Biochemist: How does a nanobody grip a mostly helical surface where aromatic and aliphatic side chains lie among acids and bases? It must cover the greasy parts without leaving buried charges unpaired. Our target is a phage gp6-like head-tail connector protein.

The target sequence is: MAEPNMKNEYSERFDQLRKNRVEMSFHKYGPAKTNFKDKLVDALKTHDLCIEKYKETKNTEYLVDAANYLMFEFMYPQLDGAYFKATDSDESAGTVGEAIGEWGL

The starting nanobody is: QVQLVESGGGLVQAGGSLRLSCAASGLTSELKAMAWFRRAPGKEREFVAAIALNDGNTYYADSVKGRFTISRDHAKNTVSLQMNSLRPEDTAVYYCAATRLGIFLNVDRLEDFDYWGQGTRVTVSA

A model of the two together, with the target as the first chain:
């Protein structure tokens, strides 16, 4: 049996902590969309500073914050021309099991 | 390297006012926010107010809203705290602090702040 033990490979606690931090920030500092889509906060630079703070303090809450800044850049990219393309995407008709007519999409 | 120098502390009667100033010097271009924290005797430092240096947005602890105003002097990286309607529980050493982190997500932790002044004492007598 080669199934991963997801308790060792994934952290629901990390996800919940990320969500908690975003919710607190919404109430204190307003919506993420305004802050990142309008470029009031540089998400990637702030991510890098959070990593620096983690190294300095060993406080893993900075890793939670760093992950949220990556998520915000993903949602509201500040780099011109940013896009998403899956590296290992099987977009061929045979992979998704449907006629190409439905995917000529 | 950034240096922060506070001024304006002193003794004042309850109901009175004081204005604190904090001047930042050195590599200030990396700073994203400046803030005031305070420490009453025997207590931990607590957040008082912050100002984002890019857009001037301000943030306050609930205990000081409506009484304190943080502002930025356009001439330099100087931040002031106007403290009105002072109460004896406002007695503390007030510290200026500055961070390279943006206000979003991070202003709550003392560890967010890279640079600290030596503090200025405010005493509010009954």
């Amino acid at each position: 049996m080669a199934e991963p033990n997801m308790k060792n490979e994934y952290s629901e606690r990390f996800d919940q902590l990320r969500k908690n931090r975003v919710e607190m920030s919404f109430h204190k500092y307003g919506p993420a969309k305004t802050n990142f889509k309008d470029k009031l906060v540089d998400a990637l630079k702030t991510h890098d500073l959070c990593i620096e703070k983690y190294k300095e303090t060993k406080n893993t809450e900075y890793l939670v914050d760093a992950a949220n800044y990556l998520m915000f850049e993903f949602m509201y990219p500040q780099l011109d021309g940013a896009y998403f393309k899956a590296t290992d995407s099987d977009e061929s008709a045979g992979t998704v099991g449907e006629a190409i007519g439905e995917w000529g999409l | 390297q950034v240096q922060l120098v506070e001024s304006g502390g002193g003794l004042v009667q309850a109901g009175g006012s004081l204005r604190l100033s904090c001047a930042a010097s050195g590599l200030t271009s990396e700073l994203k926010a400046m803030a005031w924290f305070r420490r009453a005797p025997g207590k931990e430092r607590e957040f008082v107010a912050a100002i984002a240096l890019n857009d001037g947005n301000t943030y306050y602890a609930d205990s000081v809203k409506g009484r304190f105003t943080i502002s930025r002097d356009h001439a330099k990286n100087t931040v002031s705290l106007q403290m009105n309607s002072l109460r004896p529980e406002d007695t503390a050493v007030y510290y200026c602090a500055a961070t390279r982190l943006g206000i979003f997500l991070n202003v709550d932790r003392l560890e967010d702040f890279d640079y600290w002044g030596q503090g200025t004492r405010v005493t509010v007598s009954a």

Structural biologist: Every structure and outcome we discuss is a computational prediction, and none comes from an assay. Numbering is sequential along each chain, with no antibody scheme. At the start, the binder engages mainly through its CDR3 loop, with CDR2 reaching the target's Tyr29. Each design is made from, and compared with, the best so far, called the parent.

Biochemist: What does p.Asn54Arg/p.Ile103Phe do?

Structural biologist: The modelled interface improves, and this becomes the parent. In CDR2, Asn54 has no steady partner, whereas Arg54 hydrogen-bonds to target Asn35 and rests against Leu40. In CDR3, Ile103 lies against target Tyr29, but Phe103 settles among Ser25, Ala32, Asn35, Phe36 and Phe72. The pose shifts, and binder Phe104 gives up target Asn35 and Phe36 while gaining a backbone hydrogen bond to Arg21. The new ring probably suits this partly aromatic patch, though neither replacement is isolated.

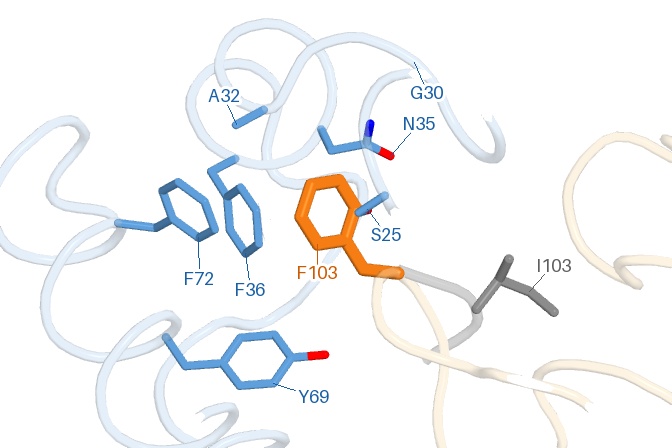
Binder p.Ile103Phe near target Ser25, Phe36 and Phe72, with the old side chain gray, the new one orange and target residues blue. These views use one predicted model apiece and draw its polar contacts as dashes; the discussion ignores those that don't recur across predictions.

Biochemist: And p.Asp112Asn, in CDR3?

Structural biologist: It is predicted to diminish binding greatly. Asp112 hydrogen-bonds to target Tyr62 through both backbone and side chain, and with asparagine the binder cannot be placed reliably. The two are nearly the same shape, so I infer that the charge matters, perhaps because carboxylate is the stronger hydrogen-bond acceptor.

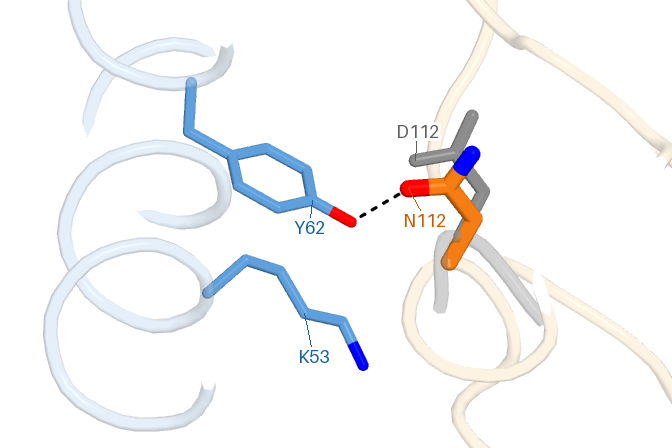
Binder p.Asp112Asn beside target Lys53 and Tyr62.

Biochemist: What about p.Phe104Glu/p.Leu105Val/p.Arg109His, all in CDR3?

Structural biologist: The predicted effect is strongly negative, with no dependable pose. In the parent, Phe104 lies against target residues including Asp65, Tyr69 and Phe72. Binder Leu105 makes a backbone hydrogen bond to target Tyr29, and binder Arg109 forms salt bridges with target Glu61 and Asp65. Adding an acid near Asp65 while removing its positive partner could be costly, but the three effects cannot be separated.

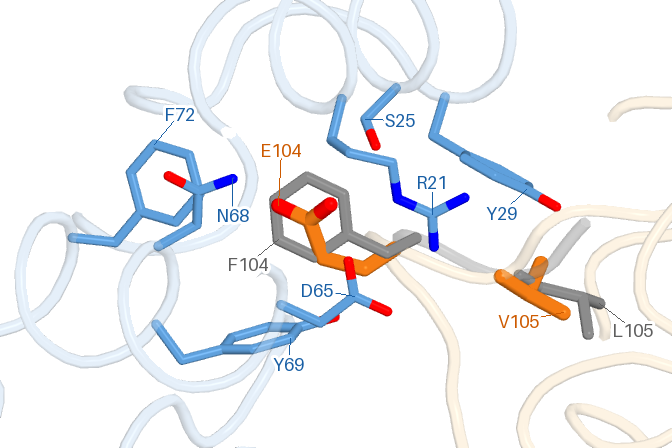
Binder p.Phe104Glu/p.Leu105Val with target Tyr29, Asp65 and Tyr69.

Biochemist: How does p.Arg54Asn/p.Phe103Leu/p.Asn106Pro fare?

Structural biologist: The modelled interface deteriorates. Binder Asn54 bonds to the backbone of target Leu40, and Pro106 in CDR3 presses against target Arg21 and Met24, which Asn106 only grazes. However, Leu103 leaves the target's Phe36 and Phe72 for Tyr29, and binder Gly102 and Phe104 lose their backbone bonds to target Tyr69 and Arg21. That rearrangement may outweigh the gains.

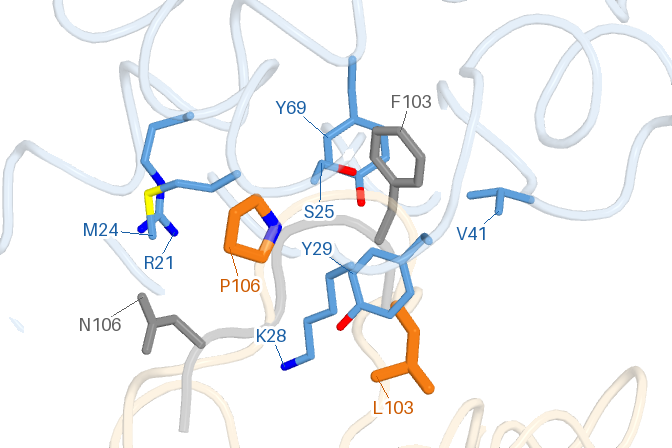
Binder p.Phe103Leu/p.Asn106Pro with target Arg21, Met24 and Tyr29.

Biochemist: What comes of p.Leu101Trp/p.Arg109Tyr?

Structural biologist: This pair is predicted to be very harmful, and no convincing complex emerges. Leu101 in CDR3 touches target Leu49, where tryptophan may be too bulky, while tyrosine cannot supply the salt bridges of binder Arg109. Either could be responsible.

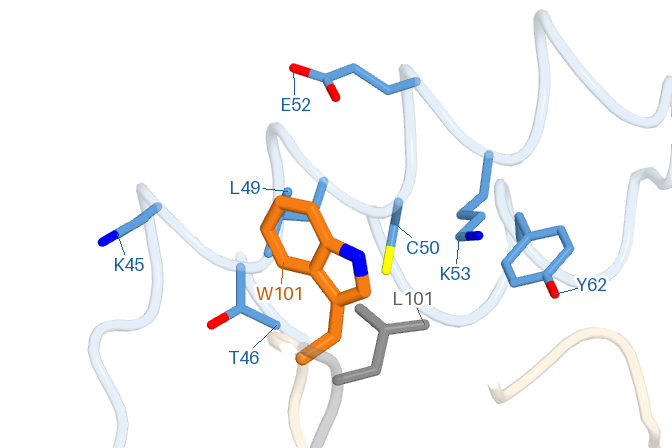
Binder p.Leu101Trp laid onto the parent's pose, near target Leu49 and Lys53.

Biochemist: And p.Arg109Met alone?

Structural biologist: The modelled interface deteriorates sharply, leaving the pose uncertain. Methionine is long and flexible enough that it might still lie against target Tyr62, but it offers Glu61 and Asp65 no charge. That suggests the salt bridges matter, despite the target's positive Arg21 nearby.

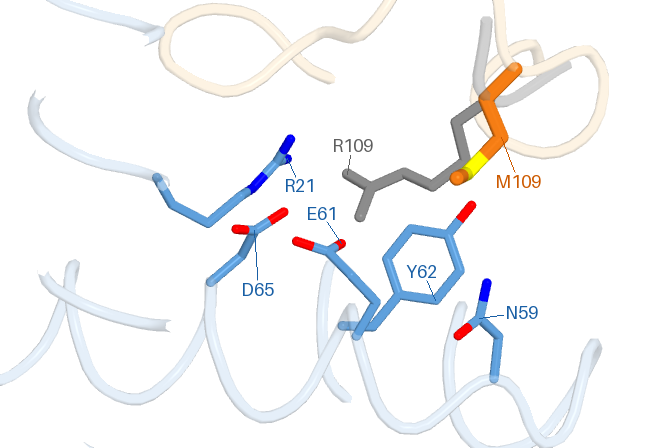
Binder p.Arg109Met among target Glu61, Tyr62 and Asp65.

Biochemist: What happens with p.Phe104Gln/p.Arg109Gln/p.Glu111Trp?

Structural biologist: It is predicted to diminish binding severely, with no trustworthy placement. The binder loses the Phe104 ring and the Arg109 charge, and gains bulk where Glu111, also in CDR3, meets target Thr57. Losing the arginine might be enough, so this says little about the other replacements.

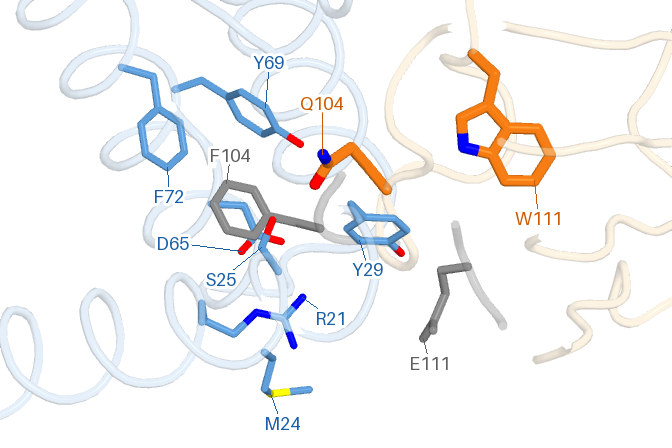
Binder p.Phe104Gln/p.Glu111Trp, with target residues including Arg21, Asp65 and Tyr69.

Biochemist: How about p.Arg109Leu?

Structural biologist: Its predicted effect is strongly negative, and the binder finds no clear position. Leucine, like methionine, is hydrophobic and cannot pair with target Glu61 and Asp65. A greasy side chain seems to be no substitute for arginine's charged, hydrogen-bonding tip.

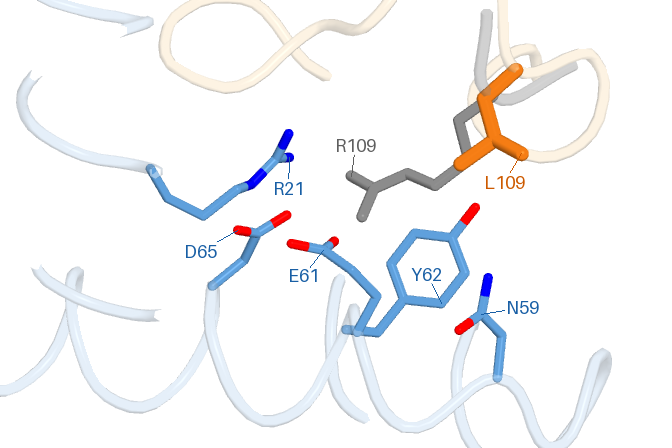
Binder p.Arg109Leu near target Arg21, Glu61 and Asp65.

Biochemist: And p.Arg100Glu/p.Arg109Leu/p.Asp114Tyr?

Structural biologist: Together they are predicted to be very harmful, again without a reliable pose. In CDR3, Arg100 sits near the like charge of target Lys53, so an acid there might seem attractive. But the design also removes the salt bridge from binder Asp114 to that lysine, and includes a leucine already damaging alone.

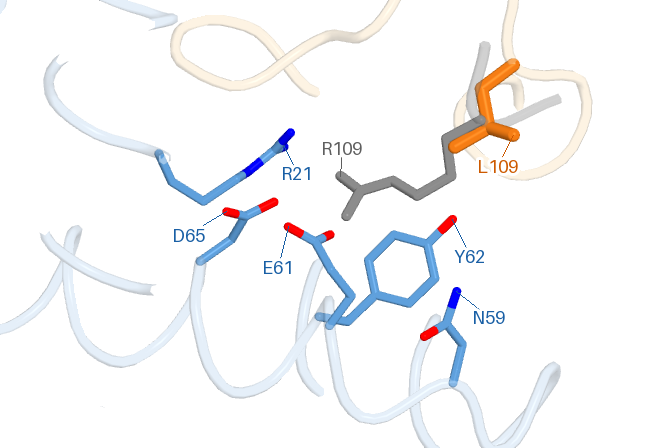
Binder p.Arg109Leu with target Glu61, Tyr62 and Asp65.

Biochemist: What does p.Phe104Gln/p.Asn106Asp/p.Glu111Ala give?

Structural biologist: It is predicted to boost binding and becomes the parent. Gln104 gives up some of the ring's packing but hydrogen-bonds to target Asn68 and the backbone of Asp65, while its own backbone bonds to Arg21 and Tyr69. Asp106 turns a glancing contact with target Arg21 into a salt bridge. Ala111 loses target Thr57 but keeps its backbone bond to Lys53. Better polar pairing plausibly explains the gain, though no single replacement can claim it.

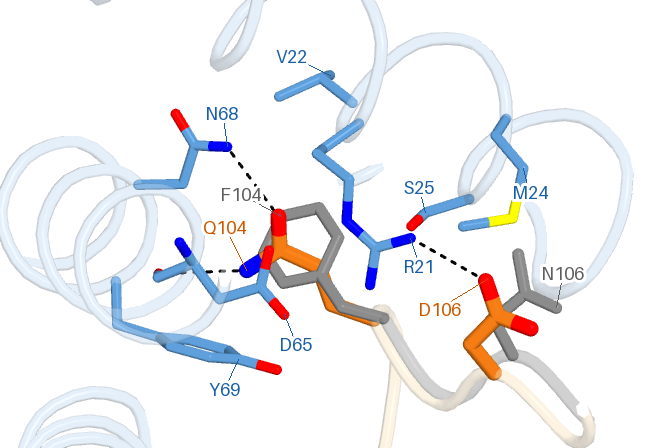
Binder p.Phe104Gln/p.Asn106Asp with target Arg21, Asp65 and Asn68.

Biochemist: From there, what about p.Phe103Asn/p.Gln104Tyr/p.Leu105Asp?

Structural biologist: The modelled interface deteriorates badly, and no credible arrangement remains. The parent's Phe103 covers target Phe36 and Phe72, and its Leu105 leans on target Tyr29. Small polar groups probably cover those rings poorly, and tyrosine may not reproduce the amide bonds of binder Gln104.

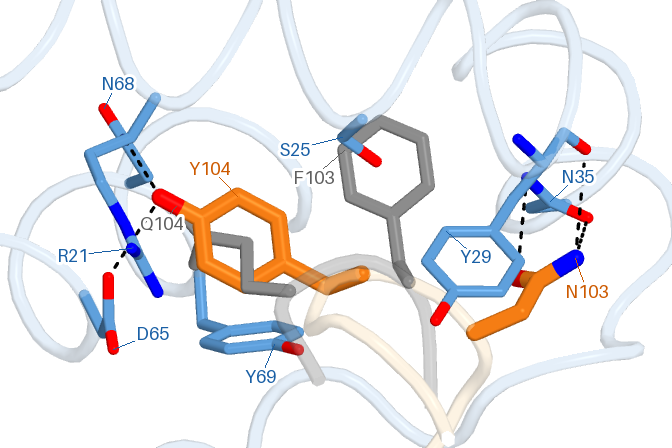
Binder p.Phe103Asn/p.Gln104Tyr near target Ser25, Asn35 and Asn68.

Biochemist: What is the effect of p.Leu105Pro?

Structural biologist: The predicted effect is strongly negative, with the pose unresolved. Leu105 hydrogen-bonds to target Tyr29 through its backbone. Proline lacks an amide hydrogen and restricts backbone angles, so it may break that bond or distort the loop.

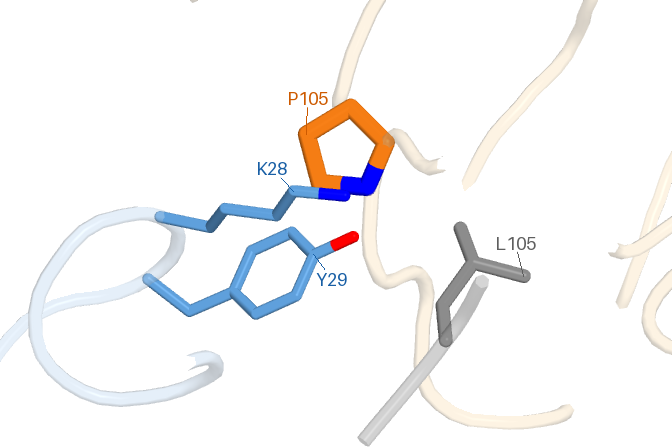
Binder p.Leu105Pro laid onto the parent's pose, beside target Lys28 and Tyr29.

Biochemist: And p.Ala52Ile/p.Phe103Ile/p.Gln104Phe?

Structural biologist: This design is predicted to be harmful. Ile52 in CDR2 gains contact with target Tyr29, and Ile103 still reaches target Phe36 and Phe72. Yet Phe104 trades glutamine's side-chain hydrogen bonds for packing, and binder Gly102 loses its backbone bond to target Tyr69. Extra hydrophobic contact apparently fails to repay those losses.

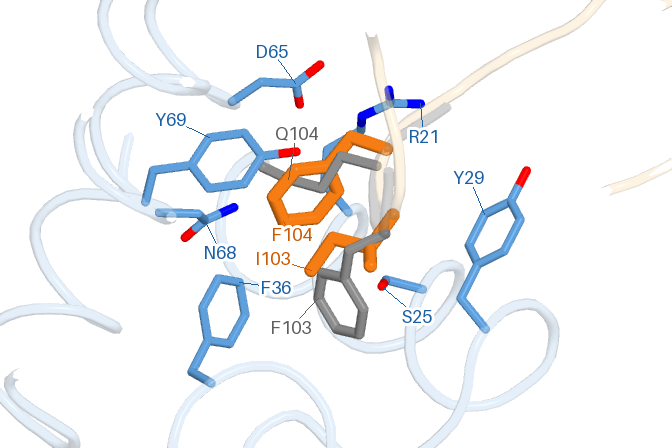
Binder p.Phe103Ile/p.Gln104Phe with target Tyr29, Phe36 and Tyr69.

Biochemist: How does p.Gly102Gln, in CDR3, turn out?

Structural biologist: It is predicted to be helpful and is carried forward. Gln102 keeps glycine's backbone bond to target Tyr69 and adds a side chain against Val41. Elsewhere, binder Tyr59 gains contact with target Tyr29, while binder Leu101 loses target Lys53. The likely benefit is covering more surface with the backbone bond intact.

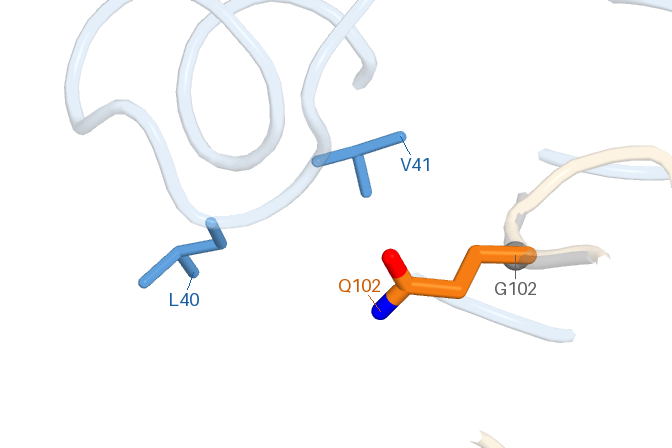
Binder p.Gly102Gln beside target Leu40 and Val41.

Biochemist: What about p.Ala52Tyr/p.Leu105Pro?

Structural biologist: The modelled interface deteriorates severely, with no well-defined pose. Binder Ala52 has no steady target contact to lose, whereas proline again threatens the backbone bond to target Tyr29. The tyrosine's own effect is unknown.

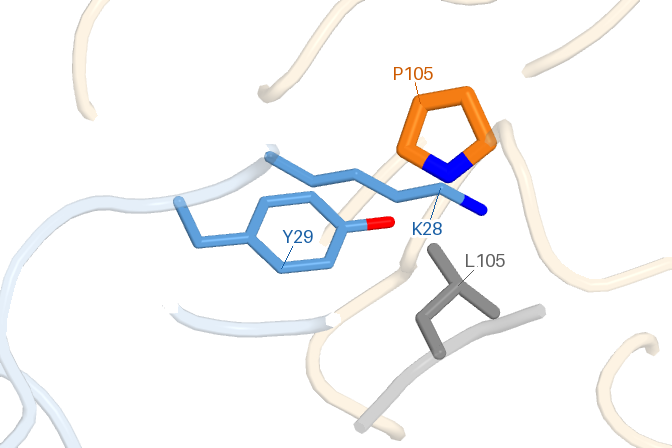
Binder p.Leu105Pro overlaid on the parent's pose, with target Lys28 and Tyr29.

Biochemist: And p.Leu105Pro by itself on this parent?

Structural biologist: It is again predicted to diminish binding greatly. The binder cannot be positioned with confidence even with its Ala52 intact, which supports the idea that the backbone facing target Tyr29 cannot accommodate proline.

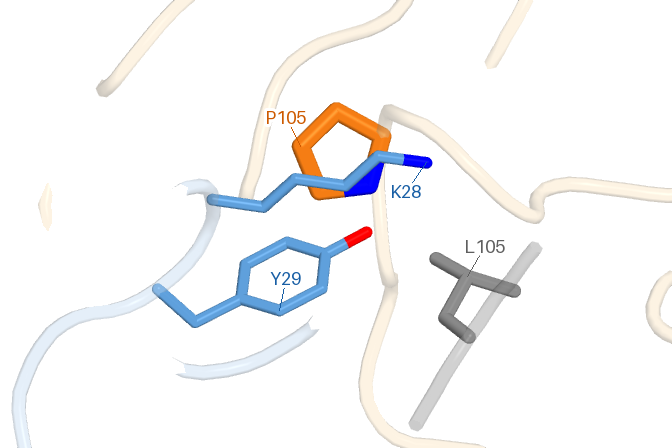
Target Lys28 and Tyr29 beside binder p.Leu105Pro, placed on the parent's pose.

Biochemist: What does p.Ala33Gly do, in CDR1?

Structural biologist: The predicted effect is negative. Neither residue steadily touches the target, although binder Gln104 loses packing against target Asn68 and binder Arg54 regains its bond to target Asn35. The contacts offer no clear explanation, but glycine might loosen the support beneath the loops.

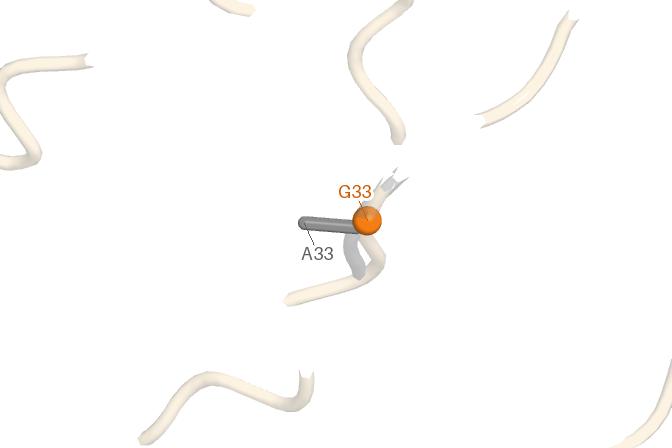
Binder p.Ala33Gly, with no target residue close enough to draw.

Biochemist: And p.Phe113Tyr, in CDR3?

Structural biologist: It is predicted to diminish binding. Phe113 has no steady target contact, and tyrosine only brushes target Lys53. Binder Arg54 regains its bond to target Asn35, but target Glu61 loses packing with binder Arg109 and lies near the like charge of binder Asp106. The cost may therefore be indirect.

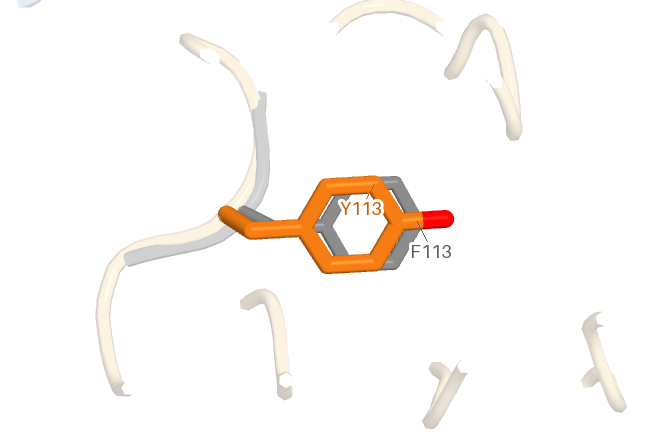
Binder p.Phe113Tyr, with no target residue near enough to show.

Biochemist: Which design is best overall?

Structural biologist: The one carrying p.Asn54Arg/p.Gly102Gln/p.Ile103Phe/p.Phe104Gln/p.Asn106Asp/p.Glu111Ala. Its modelled interface improves greatly on the start, although confidence in that interface is only moderate.

Its sequence is: QVQLVESGGGLVQAGGSLRLSCAASGLTSELKAMAWFRRAPGKEREFVAAIALRDGNTYYADSVKGRFTISRDHAKNTVSLQMNSLRPEDTAVYYCAATRLQFQLDVDRLADFDYWGQGTRVTVSA

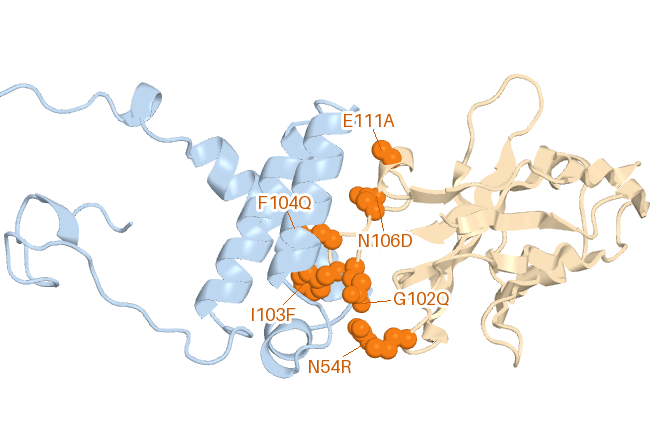
The whole final complex, target pale blue and binder pale orange, with side chains that differ from the start as orange spheres.

Biochemist: So what does this target want from a binder?

Structural biologist: The predictions favor a CDR3 that matches each patch chemically. Single replacements give the clearest support: arginine at binder position 109 for target Glu61 and Asp65, aspartate at 112 for target Tyr62, and glutamine over glycine at 102, beside target Val41.

With less certainty, because they arrive in combinations, the models favor phenylalanine at 103 against target Phe36 and Phe72, glutamine at 104 for target Asn68, and aspartate at 106 for target Arg21. They disfavor neutralizing binder positions 109 or 112, putting proline at 105, and introducing glycine at 33 or tyrosine at 113, even though those last two scarcely meet the target.